# Substitutions in a minibinder against a gamma carbonic anhydrase family protein

The target is a gamma carbonic anhydrase family protein from Spirochaetota.

Target sequence: MSKEYLANIHKTPNTEKAAYISPHAVIRGAVTLGQDVSVWHGAVLRGDMAPIEVGARSNIQDGAVLHVAENMPCIVGEEVTIGHGAIVHACTVGNRCLVGMGAIVLNGTVVGDECIIGAGTVIPGGKNIPPRSMVLGNPGKVTRAITDEEAIHLREQAYTYIALARETAIEERKGSL

Starting design: SDDEDDERDVRELMALLRELKRYAEEGKEDDRDEIRRLFRQIIKLGNRMEKNGNKEVRALLDRLLDILSSSSFFFFLDN

A model of the two together, with the target as the first chain:
């Protein structure tokens, strides 16, 4: 058992900047959440063998899994949407991306800024996805550049999730009184 | 000049944010399409300003988030 694993499992996640964390999410170890991040129901962020970082204004939707490998952190940029049930494993996702529901992004892959990973797509390990790519399939292939309208939508979705997260947090605090 | 273009963009974005804030305070369900169009217009300008290296755009986009958080109208933007 590596010494890094043992050190990381004892760390308290830095989650104070998050807009919302579901009481049914599991966040363990070396995890840092940026400003206005939201983590939804049943999501699992486990930063044991390496750290997890999630940039500001990103949302980790229901049942999504962020995990790591030895010496391979999980880095998620700003204004990223990680869709329901997606798996983002030991890889880097750039700013303003969408990882579609049920998509899988594997070890060592680097996804450039403003990419759309289609629902159910599987990106094998060690890939470099150029910015503004639409990626579909298993194995995932860049099929085209995203459009300006799609780039606007990525941001629209991320911002809408922040507003939703802030409202959900308020309503949950009322219920906990 | 580039400085003049940046200042014009900031004024335009601020005007759009003021209009959106009016809808957040006074808007009705019937205003949904106009609010969505306005929101998309703000994002489009914001994206251009960021691409151009405008230093003030982050703060203006933070104001957008505050406006969206102040009203239930944000829920229709996801439809």
């Amino acid at each position: 058992m590596s010494k890094e694993y043992l050190a990381n499992i004892h760390k308290t996640p830095n989650t104070e900047k998050a807009a919302y964390i579901s009481p049914h999410a599991v966040i363990r170890g070396a995890v840092t959440l940026g400003q206005d991040v939201s983590v939804w129901h049943g999501a699992v962020l486990r930063g044991d063998m390496a750290p997890i970082e999630v940039g500001a204004r990103s949302n980790i939707q229901d049942g999504a899994v962020l995990h790591v490998a030895e010496n391979m952190p999980c880095i998620v940029g700003e204004e990223v949407t990680i869709g329901h049930g997606a798996i983002v494993h030991a890889c880097t996702v750039g700013n303003r991306c969408l990882v579609g529901m049920g998509a899988i992004v594997l070890n060592g892959t680097v996804v450039g800024d403003e990419c759309i990973i289609g629902a159910g797509t599987v990106i094998p390990g060690g890939k470099n996805i150029p910015p503004r790519s639409m990626v579909l399939g298993n194995p995932g292939k860049v099929t085209r550049a995203i459009t300006d309208e799609e780039a606007i939508h990525l941001r629209e979705q991320a911002y809408t999730y922040i507003a939703l997260a802030r409202e959900t947090a308020i309503e949950e605090r009322k219920g906990s009184l | 000049s580039d400085d003049e273009d940046d200042e014009r963009d900031v004024r335009e974005l601020m005007a759009l944010l003021r209009e959106l804030k009016r809808y957040a305070e006074e808007g009705k369900e019937d205003d949904r399409d106009e609010i969505r169009r306005l929101f998309r217009q703000i994002i489009k300008l914001g994206n251009r300003m960021e691409k151009n290296g405008n230093k003030e755009v982050r703060a203006l986009l933070d104001r957008l988030l505050d406006i969206l958080s102040s009203s239930s109208f944000f829920f229709f933007l996801d439809n």

The 79-residue binder rests its second and third helices against a helical stretch of the target. Helix 2 lies along target Glu149, Ile152, Arg155 and Glu156, while helix 3 covers target Tyr159, Ile162 and Arg166 and reaches the target's loop residues Arg57 and Glu79. All structures and outcomes here are computed, and none reflects a measured affinity. Each round modifies the template, the best design so far.

## Round 1: Glu50Val

In binder helix 2, Glu50 forms a salt bridge with target Arg155. The predicted effect of Glu50Val is strongly negative. The variant cannot be placed reliably on the target, probably because a short, neutral valine offers the arginine no partner.

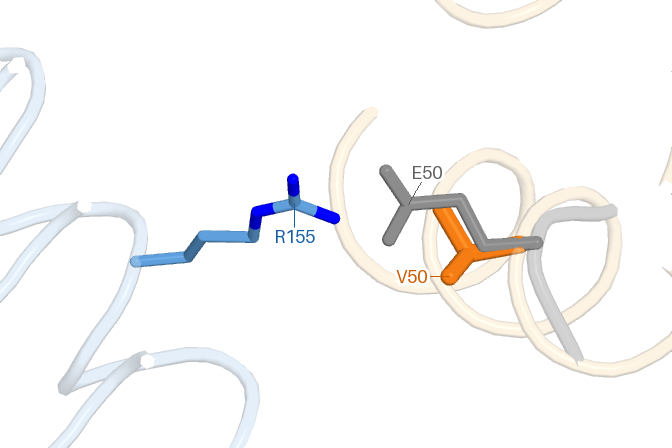
Glu50Val overlaid on the template's pose near target Arg155, with the old side chain gray, the new one orange and target residues blue. In every panel, a dashed line is a polar contact in that particular model; the text goes by what most predictions agree on, which may be fewer bonds.

## Round 2: Leu61Glu and Asp78Asn

Binder Leu61, in helix 3, rests on target Tyr159, and Asp78, in the binder's tail loop, grazes target Gln157 and Thr160. With both replaced, the modelled interface deteriorates sharply.

Glu61 pairs with target Arg57 and Arg155 but sits near the like charge of target Glu79. Binder Glu50 switches from target Arg155 to Arg96, binder Arg58 loses target Arg57 and Glu79, and Asn78 makes no lasting contact. The new charge seems to disrupt the existing pairings.

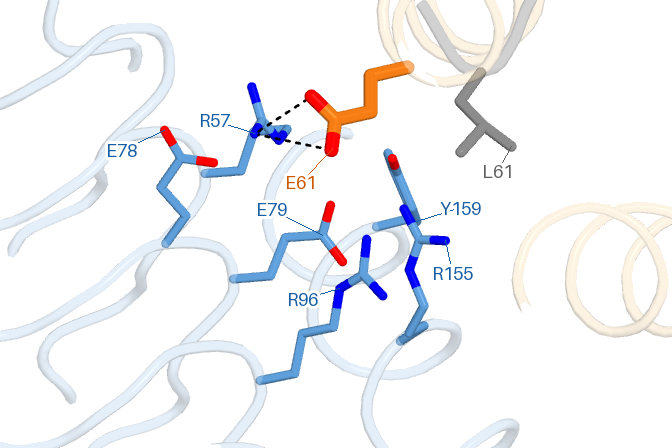
Leu61Glu among target Arg57, Glu79, Arg96, Arg155 and Tyr159.

## Round 3: Arg40Ala

From helix 2, binder Arg40 makes salt bridges to target Glu149 and Glu156 and leans on target Ile152. Arg40Ala is far inferior by the score. No dependable pose emerges, and alanine is presumably too small to reach these partners.

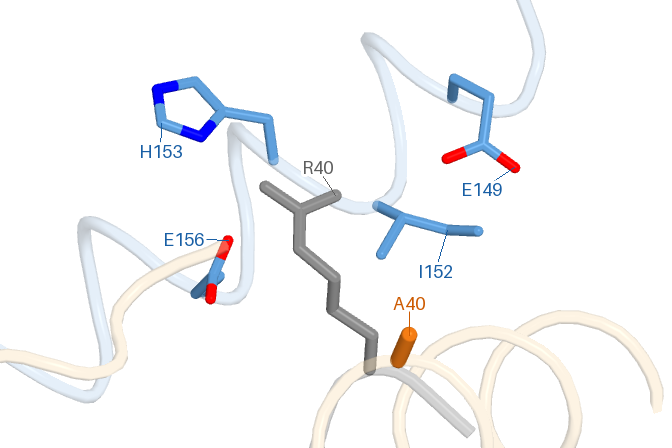
Arg40Ala on the template's pose, with target Glu149, Ile152, His153 and Glu156.

## Round 4: Leu77Phe and Asp78Ile

In the binder's tail, Leu77 brushes target Thr160, and Asp78 brushes target Gln157 and Thr160. The pair of substitutions is predicted to be harmless but brings no gain, so the template stays. Neither new side chain holds a contact, suggesting there was little to lose.

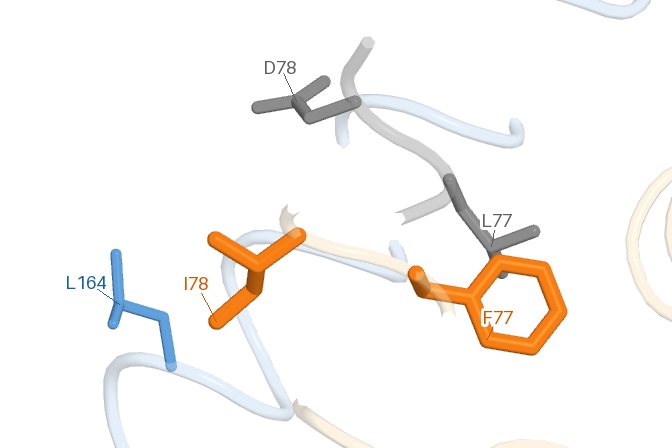
Leu77Phe and Asp78Ile with target Leu164, the template overlaid on the new pose.

## Round 5: Leu77Val

Binder Leu77, only lightly touching target Thr160, now changes alone. Leu77Val is predicted to be helpful and enters the template. Valine settles against Thr160, where its compact branched shape may fit better than leucine or phenylalanine.

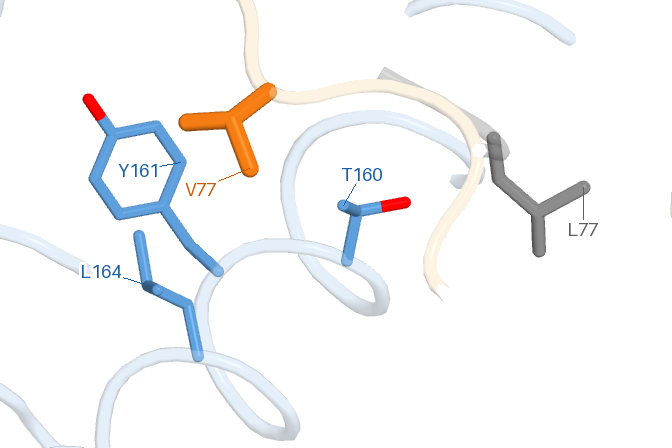
Leu77Val with target Thr160, Tyr161 and Leu164, the earlier binder overlaid on the new pose.

## Round 6: Arg58Trp and Phe74His

Binder Arg58, in helix 3, forms a salt bridge with target Glu79, hydrogen-bonds to target Tyr159 and lies against target Arg57, despite the positive charges there and on target Arg155. Phe74, in the binder's tail, has no stable contact. These substitutions are predicted to impair binding severely. No trustworthy pose remains, plausibly because tryptophan is bulky and cannot form the salt bridge, though His74 may contribute.

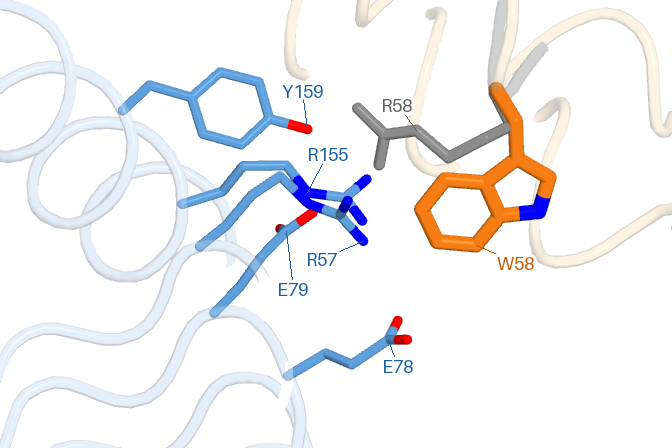
Arg58Trp on the template's pose, with target Arg57, Glu79, Arg155 and Tyr159.

## Round 7: Leu65Asn

Leu65, in binder helix 3, spans target Tyr159 and Ile162. With Leu65Asn, the modelled interface deteriorates greatly. Asparagine still meets Ile162 but loses Tyr159, so a small polar amide appears ill suited to this hydrophobic patch.

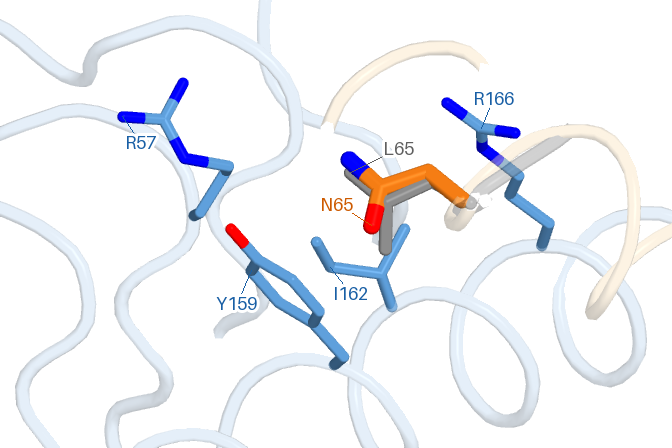
Leu65Asn with target Arg57, Tyr159, Ile162 and Arg166.

## Round 8: Arg36Phe and Leu64Met

Binder Arg36, in helix 2, pairs with target Glu156, while binder Leu64, in helix 3, touches target Tyr159. Together the substitutions are predicted to be very harmful. The binder's placement becomes uncertain, which could reflect the lost charge, altered packing at the tyrosine, or both.

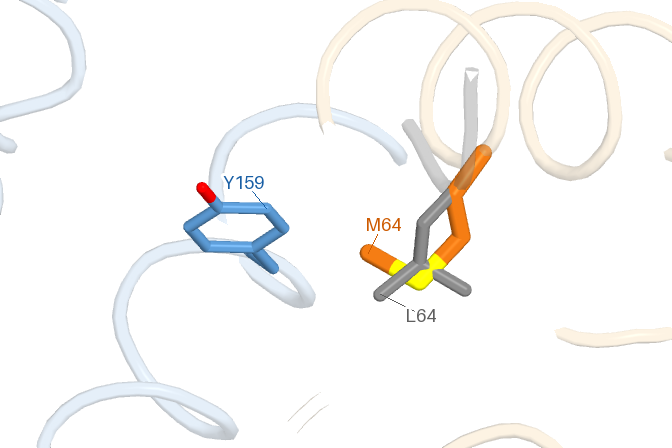
Leu64Met beside target Tyr159.

## Round 9: Arg58Lys and Phe74Tyr

Lysine replaces binder Arg58, the partner of target Glu79 and Tyr159, and tyrosine replaces the binder's unengaged Phe74. By the score, the variant is far inferior. It finds no reliable pose. Positive charge alone may not suffice at position 58, although Tyr74 clouds that reading.

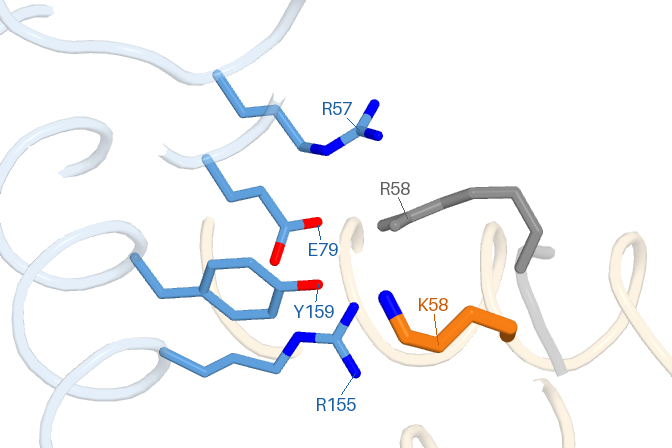
Arg58Lys on the template's pose, with target Arg57, Glu79, Arg155 and Tyr159.

## Round 10: Arg40His and Leu68Met

Binder Arg40 engages target Glu149, Ile152 and Glu156, while Leu68, in binder helix 3, only skims target Tyr159 and Ala163. The modelled interface improves, and both substitutions join Leu77Val in the template.

His40 hydrogen-bonds to both glutamates and still rests on Ile152. Met68 lies against Tyr159, and binder Ile43 regains its starting contact with that ring, while binder Arg36 loses its salt bridge to target Glu156. Histidine apparently preserves what alanine could not, and flexible methionine may reach the ring more easily, but neither can be credited alone.

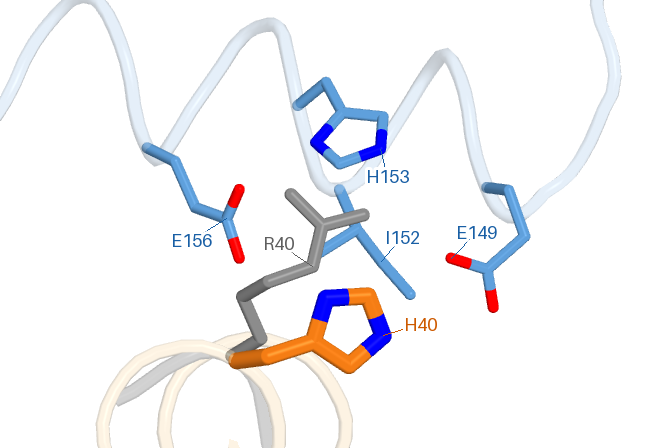
Arg40His with target Glu149, Ile152, His153 and Glu156.

## Round 11: Arg58Gln and Asn79Phe

Binder Arg58 still links target Glu79 and Tyr159, and the binder's terminal Asn79 grazes target Gln157. The predicted effect of replacing both is heavily negative. No convincing pose is found. Neutral glutamine cannot keep the salt bridge, a likely cause, though Phe79 may share the blame.

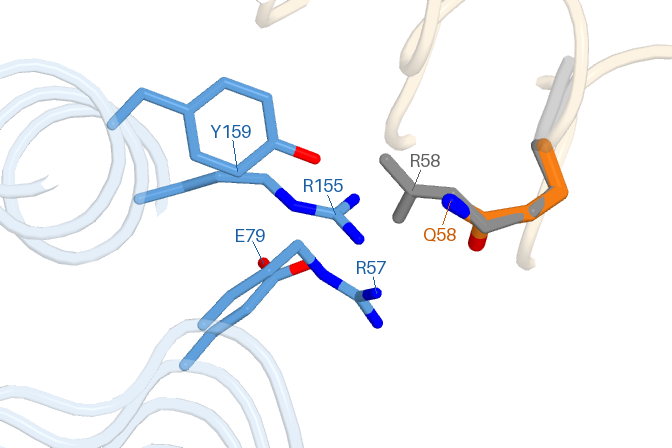
Arg58Gln on the template's pose, with target Arg57, Glu79, Arg155 and Tyr159.

## Round 12: Glu50Asp and Phe74Leu

Binder Glu50 pairs with target Arg155, and in this template binder Phe74 just reaches target Glu167. The combination is predicted to impair binding greatly. Asp50 keeps the salt bridge, but the pose shifts, binder His40 leaves target Ile152, and Leu74 has no persistent contact. The shorter acid may pull the binder out of register.

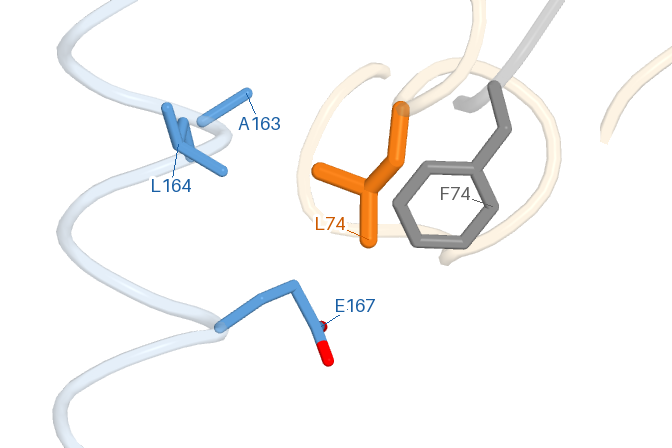
Phe74Leu with target Ala163, Leu164 and Glu167.

## Round 13: Glu50Asp and Ser69Thr

Binder Glu50, paired with target Arg155, now changes alongside Ser69 of binder helix 3, which hydrogen-bonds to target Arg166. This variant is far inferior by the score. Asp50 retains its salt bridge, while Thr69 presses against target Ala163 and Arg166 without the hydrogen bond. Either the shorter acid or the missing bond could be responsible.

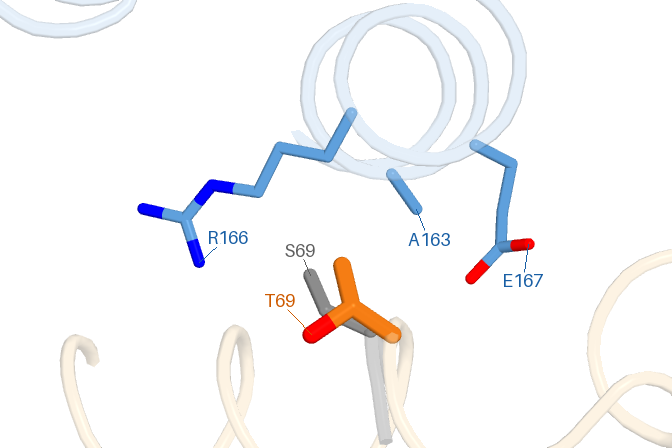
Ser69Thr with target Ala163, Arg166 and Glu167.

## Round 14: Ser69Thr and Phe74Leu

Binder Ser69 bonds to target Arg166, and binder Phe74 skims target Glu167. Changing both is predicted to be highly harmful, and the pose becomes unreliable. Threonine's extra methyl may crowd the site. Since every pairing of Glu50Asp, Ser69Thr and Phe74Leu fares badly, no single one explains all three losses.

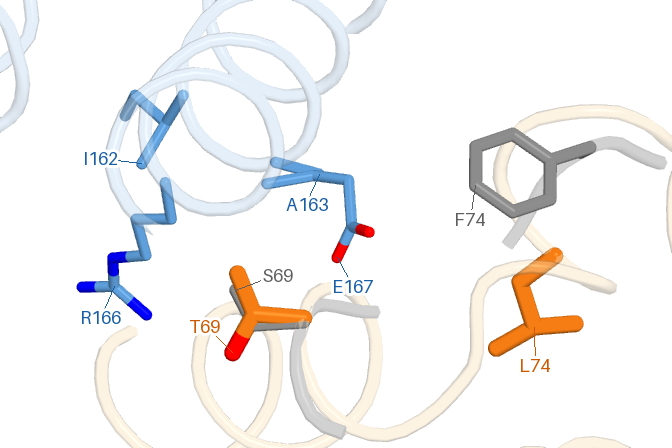
Ser69Thr and Phe74Leu on the template's pose, with target Ile162, Ala163, Arg166 and Glu167.

## Round 15: Arg58Lys and Asn79Phe

Binder Arg58 holds target Glu79 and Tyr159, while binder Asn79 lightly meets target Gln157. The predicted effect is negative, though milder than in the other rounds involving position 58. Lys58 loses both bonds yet stays near the like charge of target Arg57. Phe79 rests on target Thr160, perhaps compensating in part.

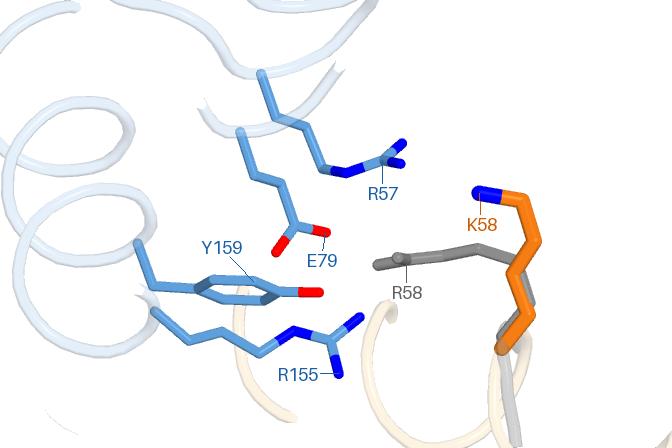
Arg58Lys with target Arg57, Glu79, Arg155 and Tyr159.

## Round 16: Val10Thr

Val10, in binder helix 1, has no regular contact with the target. Val10Thr leaves the score essentially unchanged and is not kept. Threonine makes no steady contact either, which likely explains the indifference.

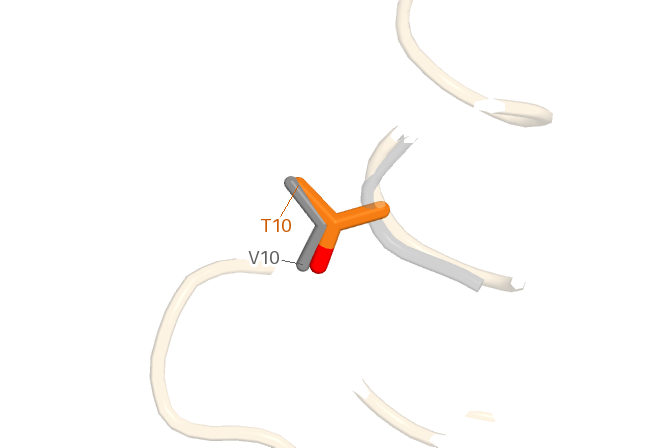
Val10Thr, with no target residue close enough to draw.

## The final design

The best design carries Arg40His, Leu68Met and Leu77Val. It is far superior to the start by the score, and its interface is predicted with confidence.

Final sequence: SDDEDDERDVRELMALLRELKRYAEEGKEDDRDEIRRLFHQIIKLGNRMEKNGNKEVRALLDRLLDIMSSSSFFFFVDN

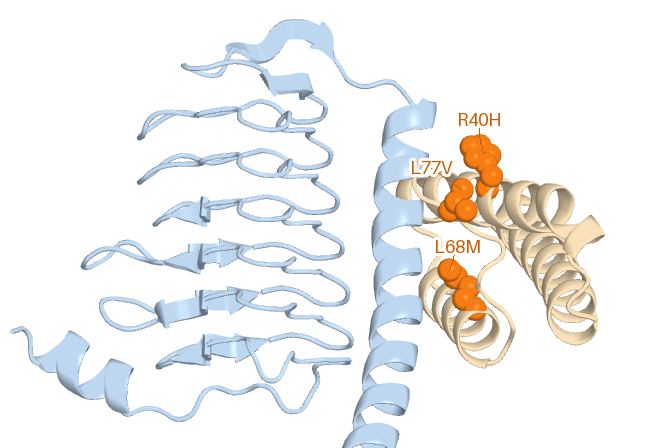
The final complex, with the target pale blue, the binder pale orange and the side chains that differ from the start as orange spheres.

## What this target wants

The predictions favor hydrophobic cover for target Tyr159, supplied by binder Phe39, Ile43, Leu61, Leu64, Leu65 and Met68. Around this core they favor polar side chains of particular reach: binder Arg58 for target Glu79 and Tyr159, binder Asn47 and Glu50 for target Arg155, and binder Asp66 and Ser69 for target Arg166. Binder position 40 suits histidine or arginine, each able to engage target Glu149, Ile152 and Glu156. Valine helps at binder position 77, although its contact is not among the final design's steady ones.

The predictions argue against valine at binder position 50, alanine at 40 and asparagine at 65. On the weaker evidence of paired substitutions, they also discourage replacing Arg58, even with lysine, placing an acid at 61, shortening Glu50 or enlarging Ser69.